Reshaping a helical minibinder against a C1q domain protein

A phenylalanine on a strand, among threonines, asparagines and aliphatic side chains, stood out at the binding site of the target, a C1q domain protein from Eubacteriales. Every structure and binding effect described here was computed, and none was measured.

The target's sequence was: MQVQLQGSSGGTVANNVNVLFDTVINSPSANITYNAGTGTFFVQQPGNYLISWWVNTDGAGAETTVNFGIRVLSGSVFPSVFASSPSPVTTLQLNGSVLLTVTGTPTTFSLFNNSGATVSYGTSDVQANLVIIGLT

The 85-residue minibinder began as: DNPLRNAIYYLSINYIAAAEAGREEAARDAAEVIIFHAELYFGYEYSEEDKEEIKDRMVELLEETGGDEEAFFNAVMDLLEEFAQ

The two are predicted to dock like this:
Amino acid sequence: MQVQLQGSSGGTVANNVNVLFDTVINSPSANITYNAGTGTFFVQQPGNYLISWWVNTDGAGAETTVNFGIRVLSGSVFPSVFASSPSPVTTLQLNGSVLLTVTGTPTTFSLFNNSGATVSYGTSDVQANLVIIGLT
Amino acid sequence: DNPLRNAIYYLSINYIAAAEAGREEAARDAAEVIIFHAELYFGYEYSEEDKEEIKDRMVELLEETGGDEEAFFNAVMDLLEEFAQ
């Protein structure tokens, strides 16, 4: 599955709030579904999955250490996996990847803002992207 | 710390964010995911009729709690438990 956030140019995401991808680019399997209201993904089969994501950020205000991560909400026991800016910044593209092991189903996860502050999205036409691929 | 209770808490924060932005449909979608996790937490299966009533009651609970994260979460948990009878 691949999703993007395209409708939040100049928008924001509060601390602990999920990235709300609003555009499904490709959904080739019923194994993975997505709830746009919460930014939550549902994985219906056990296995290993590669998640790759990026977020365009624009700290039009004060510099901040931008931190986003993948959090499993239910289904599997799996630690949250974060990426952060190397220092306080106003503008960057943050990216990360996760090798997720799904053991219980459905497993639910989201990409969320863990920065400790509200983060502004960039002003380009695409603010975020996420791909999840089943490996086994 | 129960992972399912924590999941409902974080989803309740997302519900508040959607509702305060005037995104009624997104908030209602968030409520559906909250109910899914509540079914796992309480070991109960809500009817479709009850799910719709819970979603309607959550709109009222948000207004009553003024968007306070902890107060709203506690009220939502009480509501979900009430319907799990």

On the binder's first helix, A7, Y10 and L11 rested against target L73, R71 and T38, respectively, while N14 met target V17 and N18. On its second helix, V33 and F36 shared that phenylalanine, target F42, and H37 hydrogen-bonded to target S74 and T108. Each round altered the running best, initially this design.

Round 1 tried D29E on the second helix, where the aspartate grazed target N35 and G37. When it came to D29E, predicted binding stayed about where it was. The glutamate brushed the same residues, suggesting that extra length with the same charge added little. It was not kept.

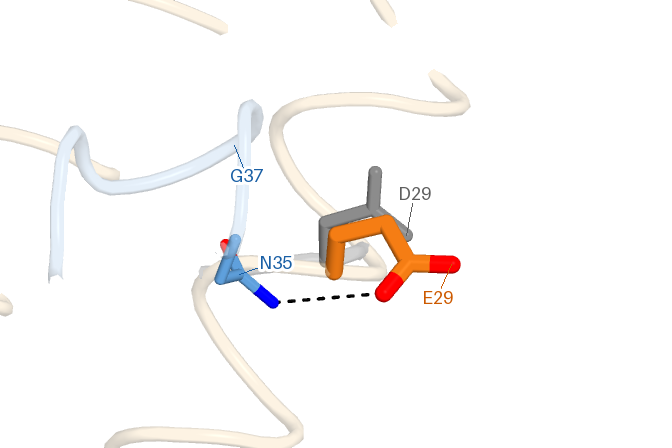
D29E beside target N35 and G37, with the old side chain gray, the new one orange and target residues blue. Dashes in these pictures mark polar contacts in a single prediction; the text follows the consensus of the predictions, so the two can differ.

Round 2 paired D29E with V33L. The aspartate lay at the edge of target N35 and G37, and the valine sat against target N35, T38 and F42. The complex bearing both substitutions was predicted to be tighter, and this became the running best. L33 lay across target T38, T40 and F42, while E29 made only glancing contact. Binder I13 and N14 gained target N16, and binder A26 reached target G37, although binder L11 and F36 lost their packing. Since D29E alone had done little, the longer leucine probably drove the gain, possibly with the glutamate's help.

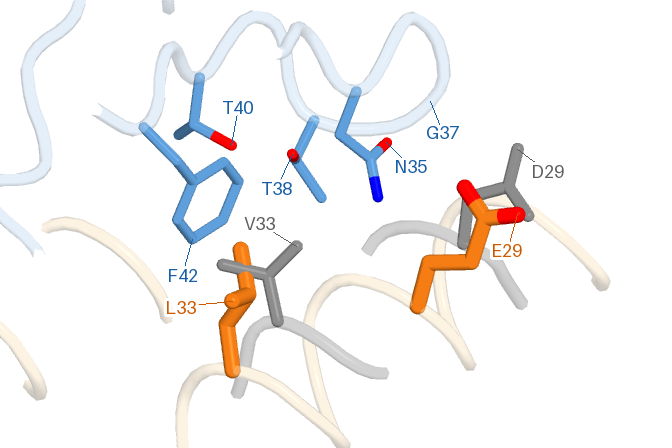
V33L and D29E with target N35, G37, T38, T40 and F42.

Round 3 made A26D, replacing a second-helix alanine that nestled against target G37. The substitution was worth a look because it severely impaired predicted binding, and it was discarded. The binder could no longer be placed confidently on the target. Plausibly, such a close approach to glycine left no room for a carboxylate and its surrounding water.

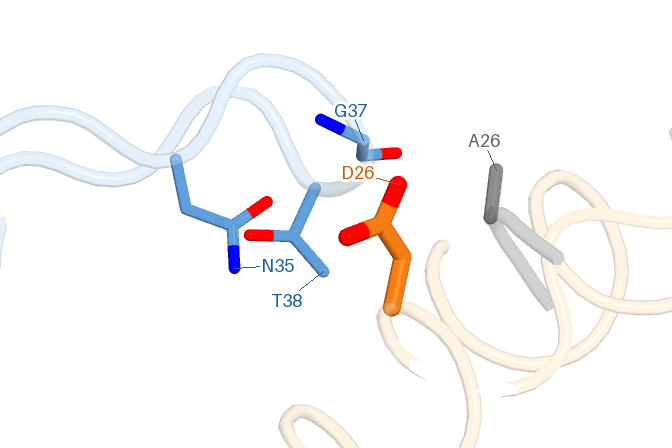
A26D near target N35, G37 and T38.

Round 4 introduced A30F one turn along, where the alanine only skimmed target T38. Against the running best, A30F was predicted to make a better binder, and it was carried forward. The ring settled on target T38 and binder E29 gained a hydrogen bond to target N35, while binder N14 lost its packing against target N18. The larger side chain probably filled space over the threonine's methyl group.

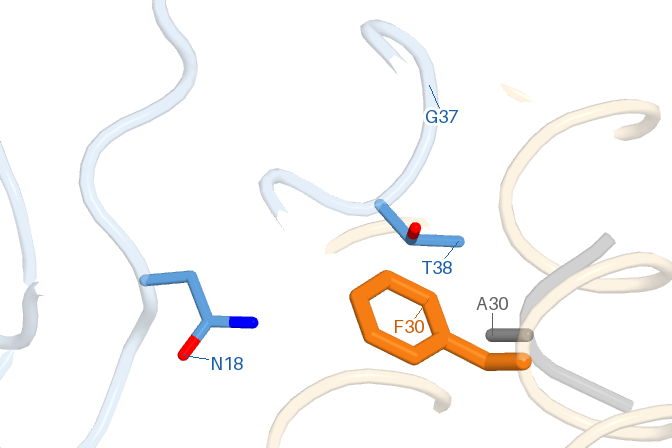
A30F with target N18, G37 and T38.

Round 5 tested L33Q, at the leucine leaning on target T38 and F42. The variant's predicted grip was about as tight as before, and leucine stayed. Glutamine lightly touched target T40 and L73. Binder E29 gained packing on target T38, while binder Y10 lost packing on target N18 and binder H37 lost its hold on target S74. Apparently this position could accommodate a polar side chain of similar size.

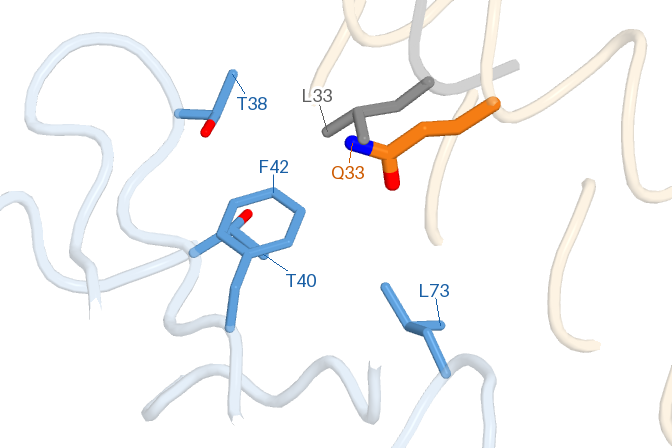
L33Q among target T38, T40, F42 and L73.

Round 6 combined L11V and I13F on the first helix, where the leucine grazed target L73 and the isoleucine lay against target N16. For this pair, predicted binding got worse, and neither was kept. The new residues had the same partners, but binder Y10 lost its hydrogen bond to target N18 and its packing there and on target L73. Either substitution might have nudged the helix out of place.

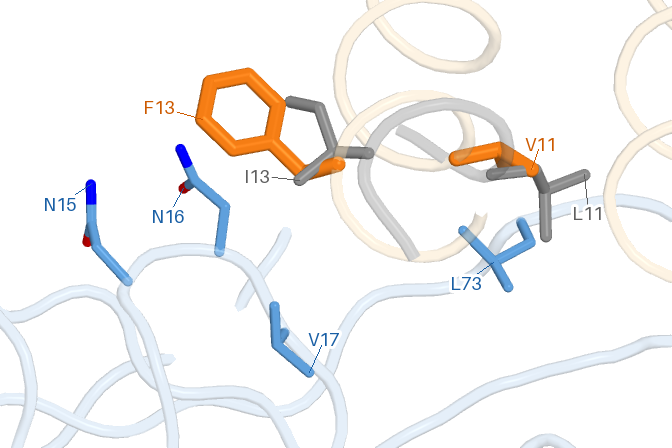
I13F and L11V with target N15, N16, V17 and L73.

Round 7 brought Y10A, F36M and Y41N. Binder Y10 had spread over target N16, N18, R71, L73 and F112, hydrogen-bonding to N18. On the second helix, F36 brushed target S74 and Y41 had no lasting partner. The resulting complex was predicted to be tighter, and all three substitutions entered the running best. A10 retained only target R71, M36 reached target F42, and N41 hydrogen-bonded to the backbone of target G75. Binder L11 and L40 gained target L73 and P106, while binder A17 left target V17 and binder H37 lost its bond to target S74. Shedding bulky rings may have let the helices seat better, though no single substitution could be credited.

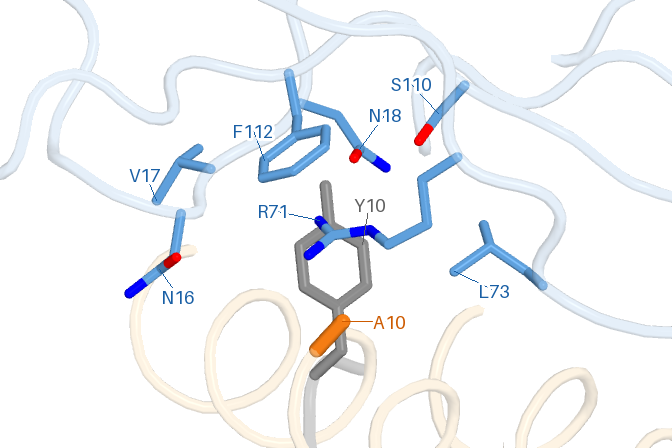
Y10A facing target N16, N18, R71, L73 and F112.

Round 8 made E29V and H37G, at residues that hydrogen-bonded to target N35 and the backbone of target L73, respectively. The pair deserved a look because it greatly weakened predicted binding, and it was dropped. V29 rested on target T38, and G37 of the binder held no steady contact. Binder L33, L40 and N41 lost target T38, P106 and G75, respectively. Removing polar anchors probably hurt, as might glycine's tendency to destabilize a helix.

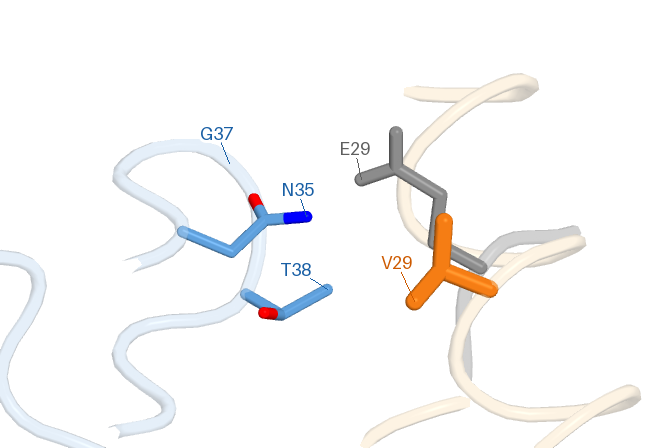
E29V beside target N35, G37 and T38.

Round 9 tried P3Y, in a loop near the binder's N terminus where proline had no stable target contact. Against the running best, it was predicted to leave a poorer binder, so proline remained. The tyrosine lay on target V77 and hydrogen-bonded to the backbone of target F78, but binder N41 lost its bond to target G75. The new attachment may have come at the expense of a more useful one.

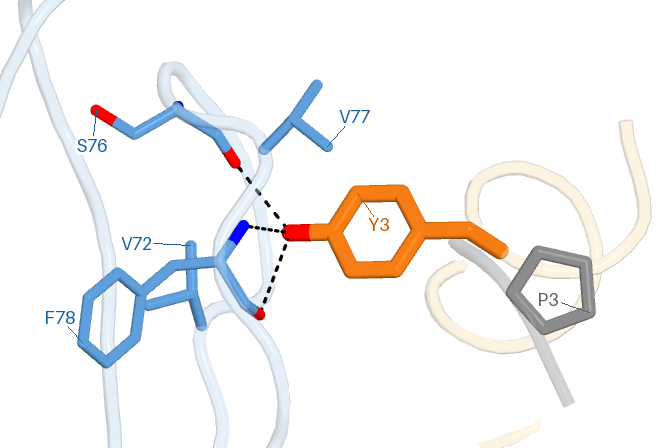
P3Y with target V72, S76, V77 and F78.

Round 10 combined N6E, A10F and M36F. Binder N6, on the first helix, had no steady partner, while A10 touched target R71 and M36 touched target F42. The variant's modelled grip was far looser, and it was set aside. E6 stayed free, F10 covered much the same patch as the earlier tyrosine, and F36 sat on target P106. Binder L40 lost that proline, and binder N41 lost target G75. The returning rings plausibly undid the seating of round 7, despite the broad contact made by F10.

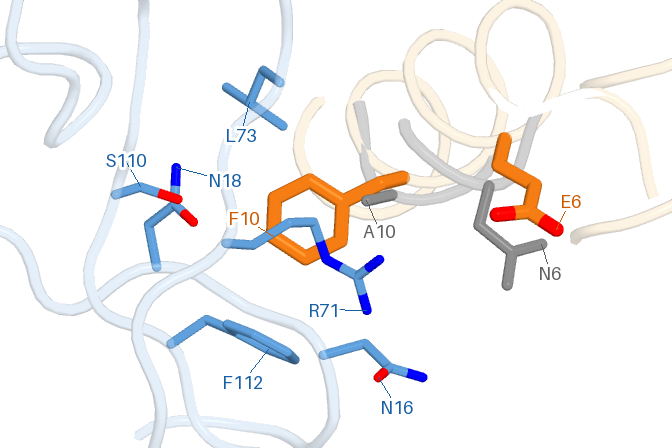
A10F and N6E with target N16, N18, R71, L73 and F112.

Round 11 made R5E, L40F and N41Y. The first-helix arginine had no lasting contact, the leucine lay on target P106, and the asparagine bonded to target G75. With these substitutions, predicted binding got much worse, and none was retained. None of the new side chains engaged the target steadily, and binder L33 lost target T38 and T40, although binder A17 and H37 gained packing on target V17 and L73. The rings were perhaps too bulky for this end of the second helix, but the charge reversal could also have contributed.

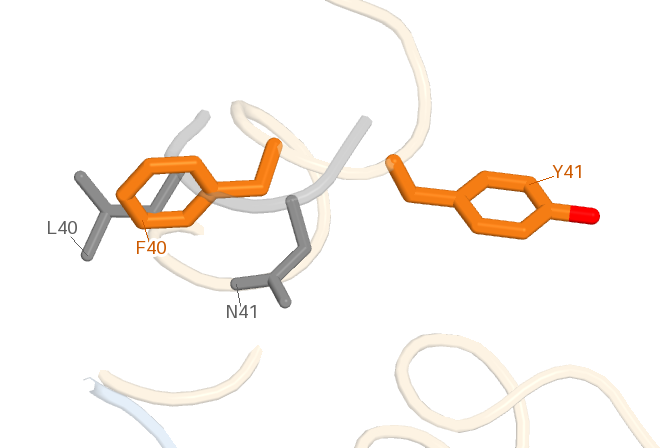
L40F and N41Y, with the old binder laid onto the new pose and no target residue near enough to draw.

Round 12 tested M36L, at the methionine resting on target F42. The complex was predicted to be about as tight as with the running best, which kept its methionine. Leucine skimmed target F42, S74, P106 and T108, suggesting that either medium-sized aliphatic side chain could serve.

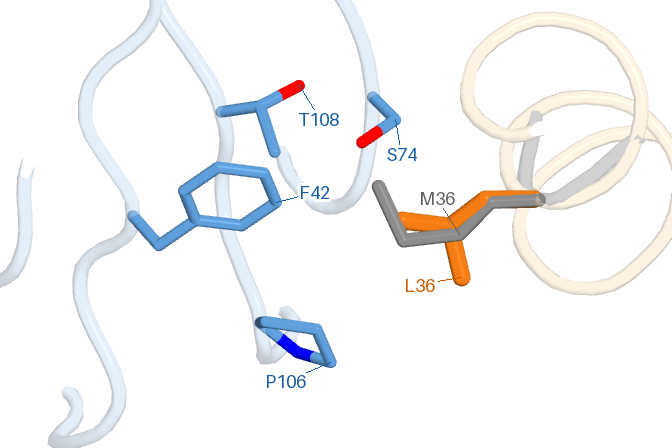
M36L among target F42, S74, P106 and T108.

Round 13 brought L4S, E29H and H37Y. The first-helix leucine had no steady partner, while the glutamate bonded to target N35 and the histidine to the backbone of target L73. The set merited a look because it impaired computed binding, and it was not adopted. S4 remained free, H29 grazed target N35 and T38, and Y37 leaned on target L73 and S74. Binder L33, L40 and N41 lost the same contacts as in round 8. Packing seemed a poor replacement for the hydrogen bonds, though the substitutions were not separated.

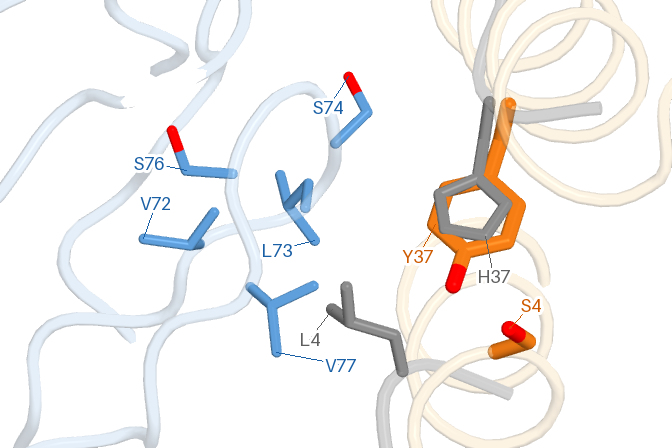
H37Y and L4S with target V72, L73, S74, S76 and V77.

Round 14 combined L11Y, N14L and N41T. Binder L11 touched target L73, N14 lay on target V17 and bonded to the backbone of target N16 and N18, and N41 bonded to target G75. Against the running best, the trio was predicted to make a far poorer binder, and it was rejected. No reliable bound arrangement emerged, so any explanation was tentative. Leucine's side chain cannot make hydrogen bonds, threonine has less reach than asparagine, and tyrosine might have crowded the interface.

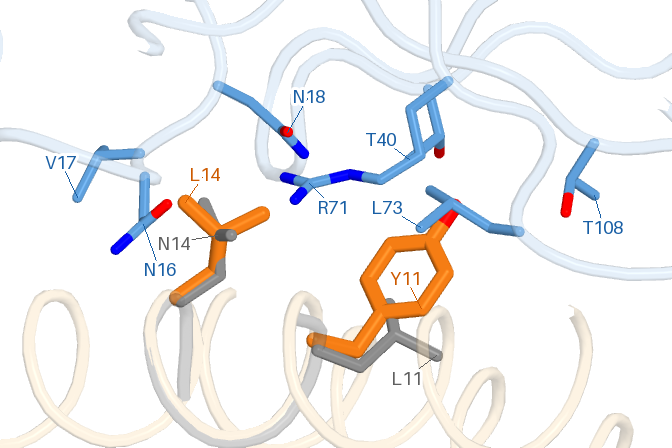
L11Y and N14L, with the variant laid onto the earlier design's pose, near target N16, V17, N18, R71 and L73.

Round 15 tried A7P, at a first-helix alanine lying against target L73. The variant's predicted grip was neither clearly tighter nor looser, and alanine stayed. Proline kept the same contact. It usually disrupts helices, but was perhaps tolerated this near the start of one.

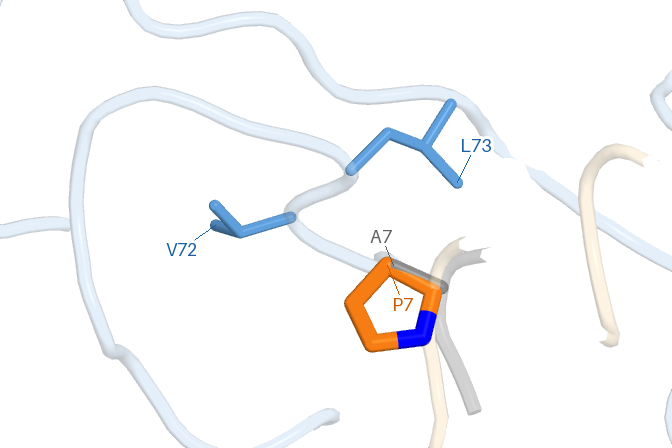
A7P beside target V72 and L73.

Round 16 made E45K, at a binder loop glutamate with no stable target contact. When it came to E45K, predicted binding got worse, and the glutamate was retained. Lysine found no partner either, yet binder L40 and N41 lost target P106 and G75. The contacts did not explain how the charge reversal caused this.

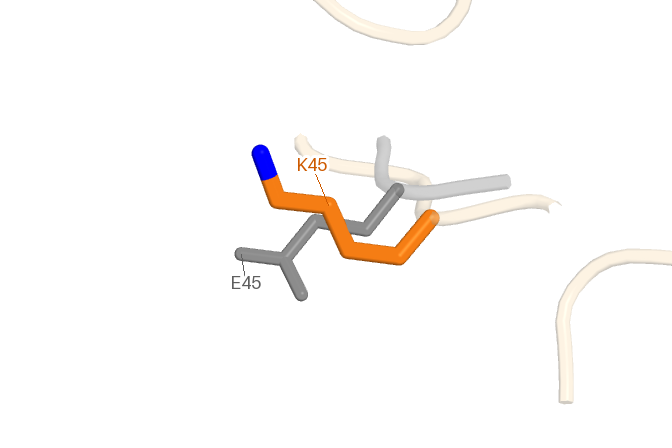
E45K, with no target residue close enough to be drawn.

The best design overall emerged from round 7 and carried Y10A, D29E, A30F, V33L, F36M and Y41N. It was predicted to bind far better than the starting design, with a confidently modelled interface.

Its sequence was: DNPLRNAIYALSINYIAAAEAGREEAAREFAELIIMHAELNFGYEYSEEDKEEIKDRMVELLEETGGDEEAFFNAVMDLLEEFAQ

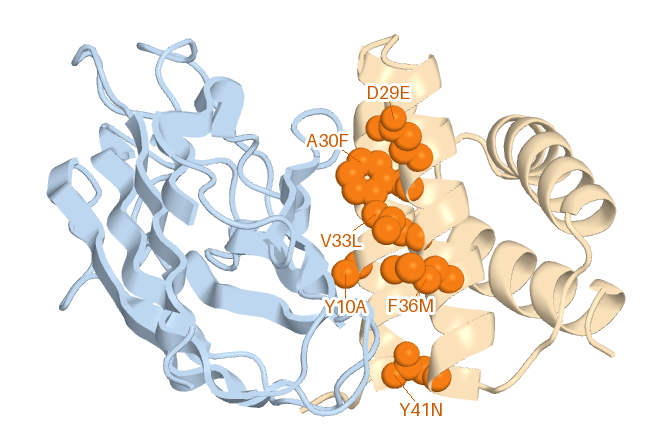
The whole final complex, with the target pale blue, the binder pale orange and side chains that differ from the start as orange spheres.

Against this target, the predictions favored closely fitted nonpolar side chains flanked by hydrogen bonds. On the binder's first helix, that meant small residues at 7 and 10 and leucine at 11 facing target L73 and R71, with I13 on target N16. On the second, it meant alanine at 26, phenylalanine at 30 over target T38, leucine or glutamine at 33, methionine or leucine at 36 near target F42, and leucine at 40 on target P106.

The favored polar contacts mostly used the target's backbone: binder N14 to target N16 and N18, R23 to target G37, H37 to target L73, and N41 to target G75, alongside binder E29 to target N35. The N41 bond was absent from every poorer variant after round 7 that could be placed. The predictions argued against aspartate at binder position 26, tyrosine at 3 and lysine at 45. Less certainly, because these substitutions came in groups, they also disfavored replacing the polar anchors or putting aromatic rings at 10, 11, 13, 36, 40 or 41.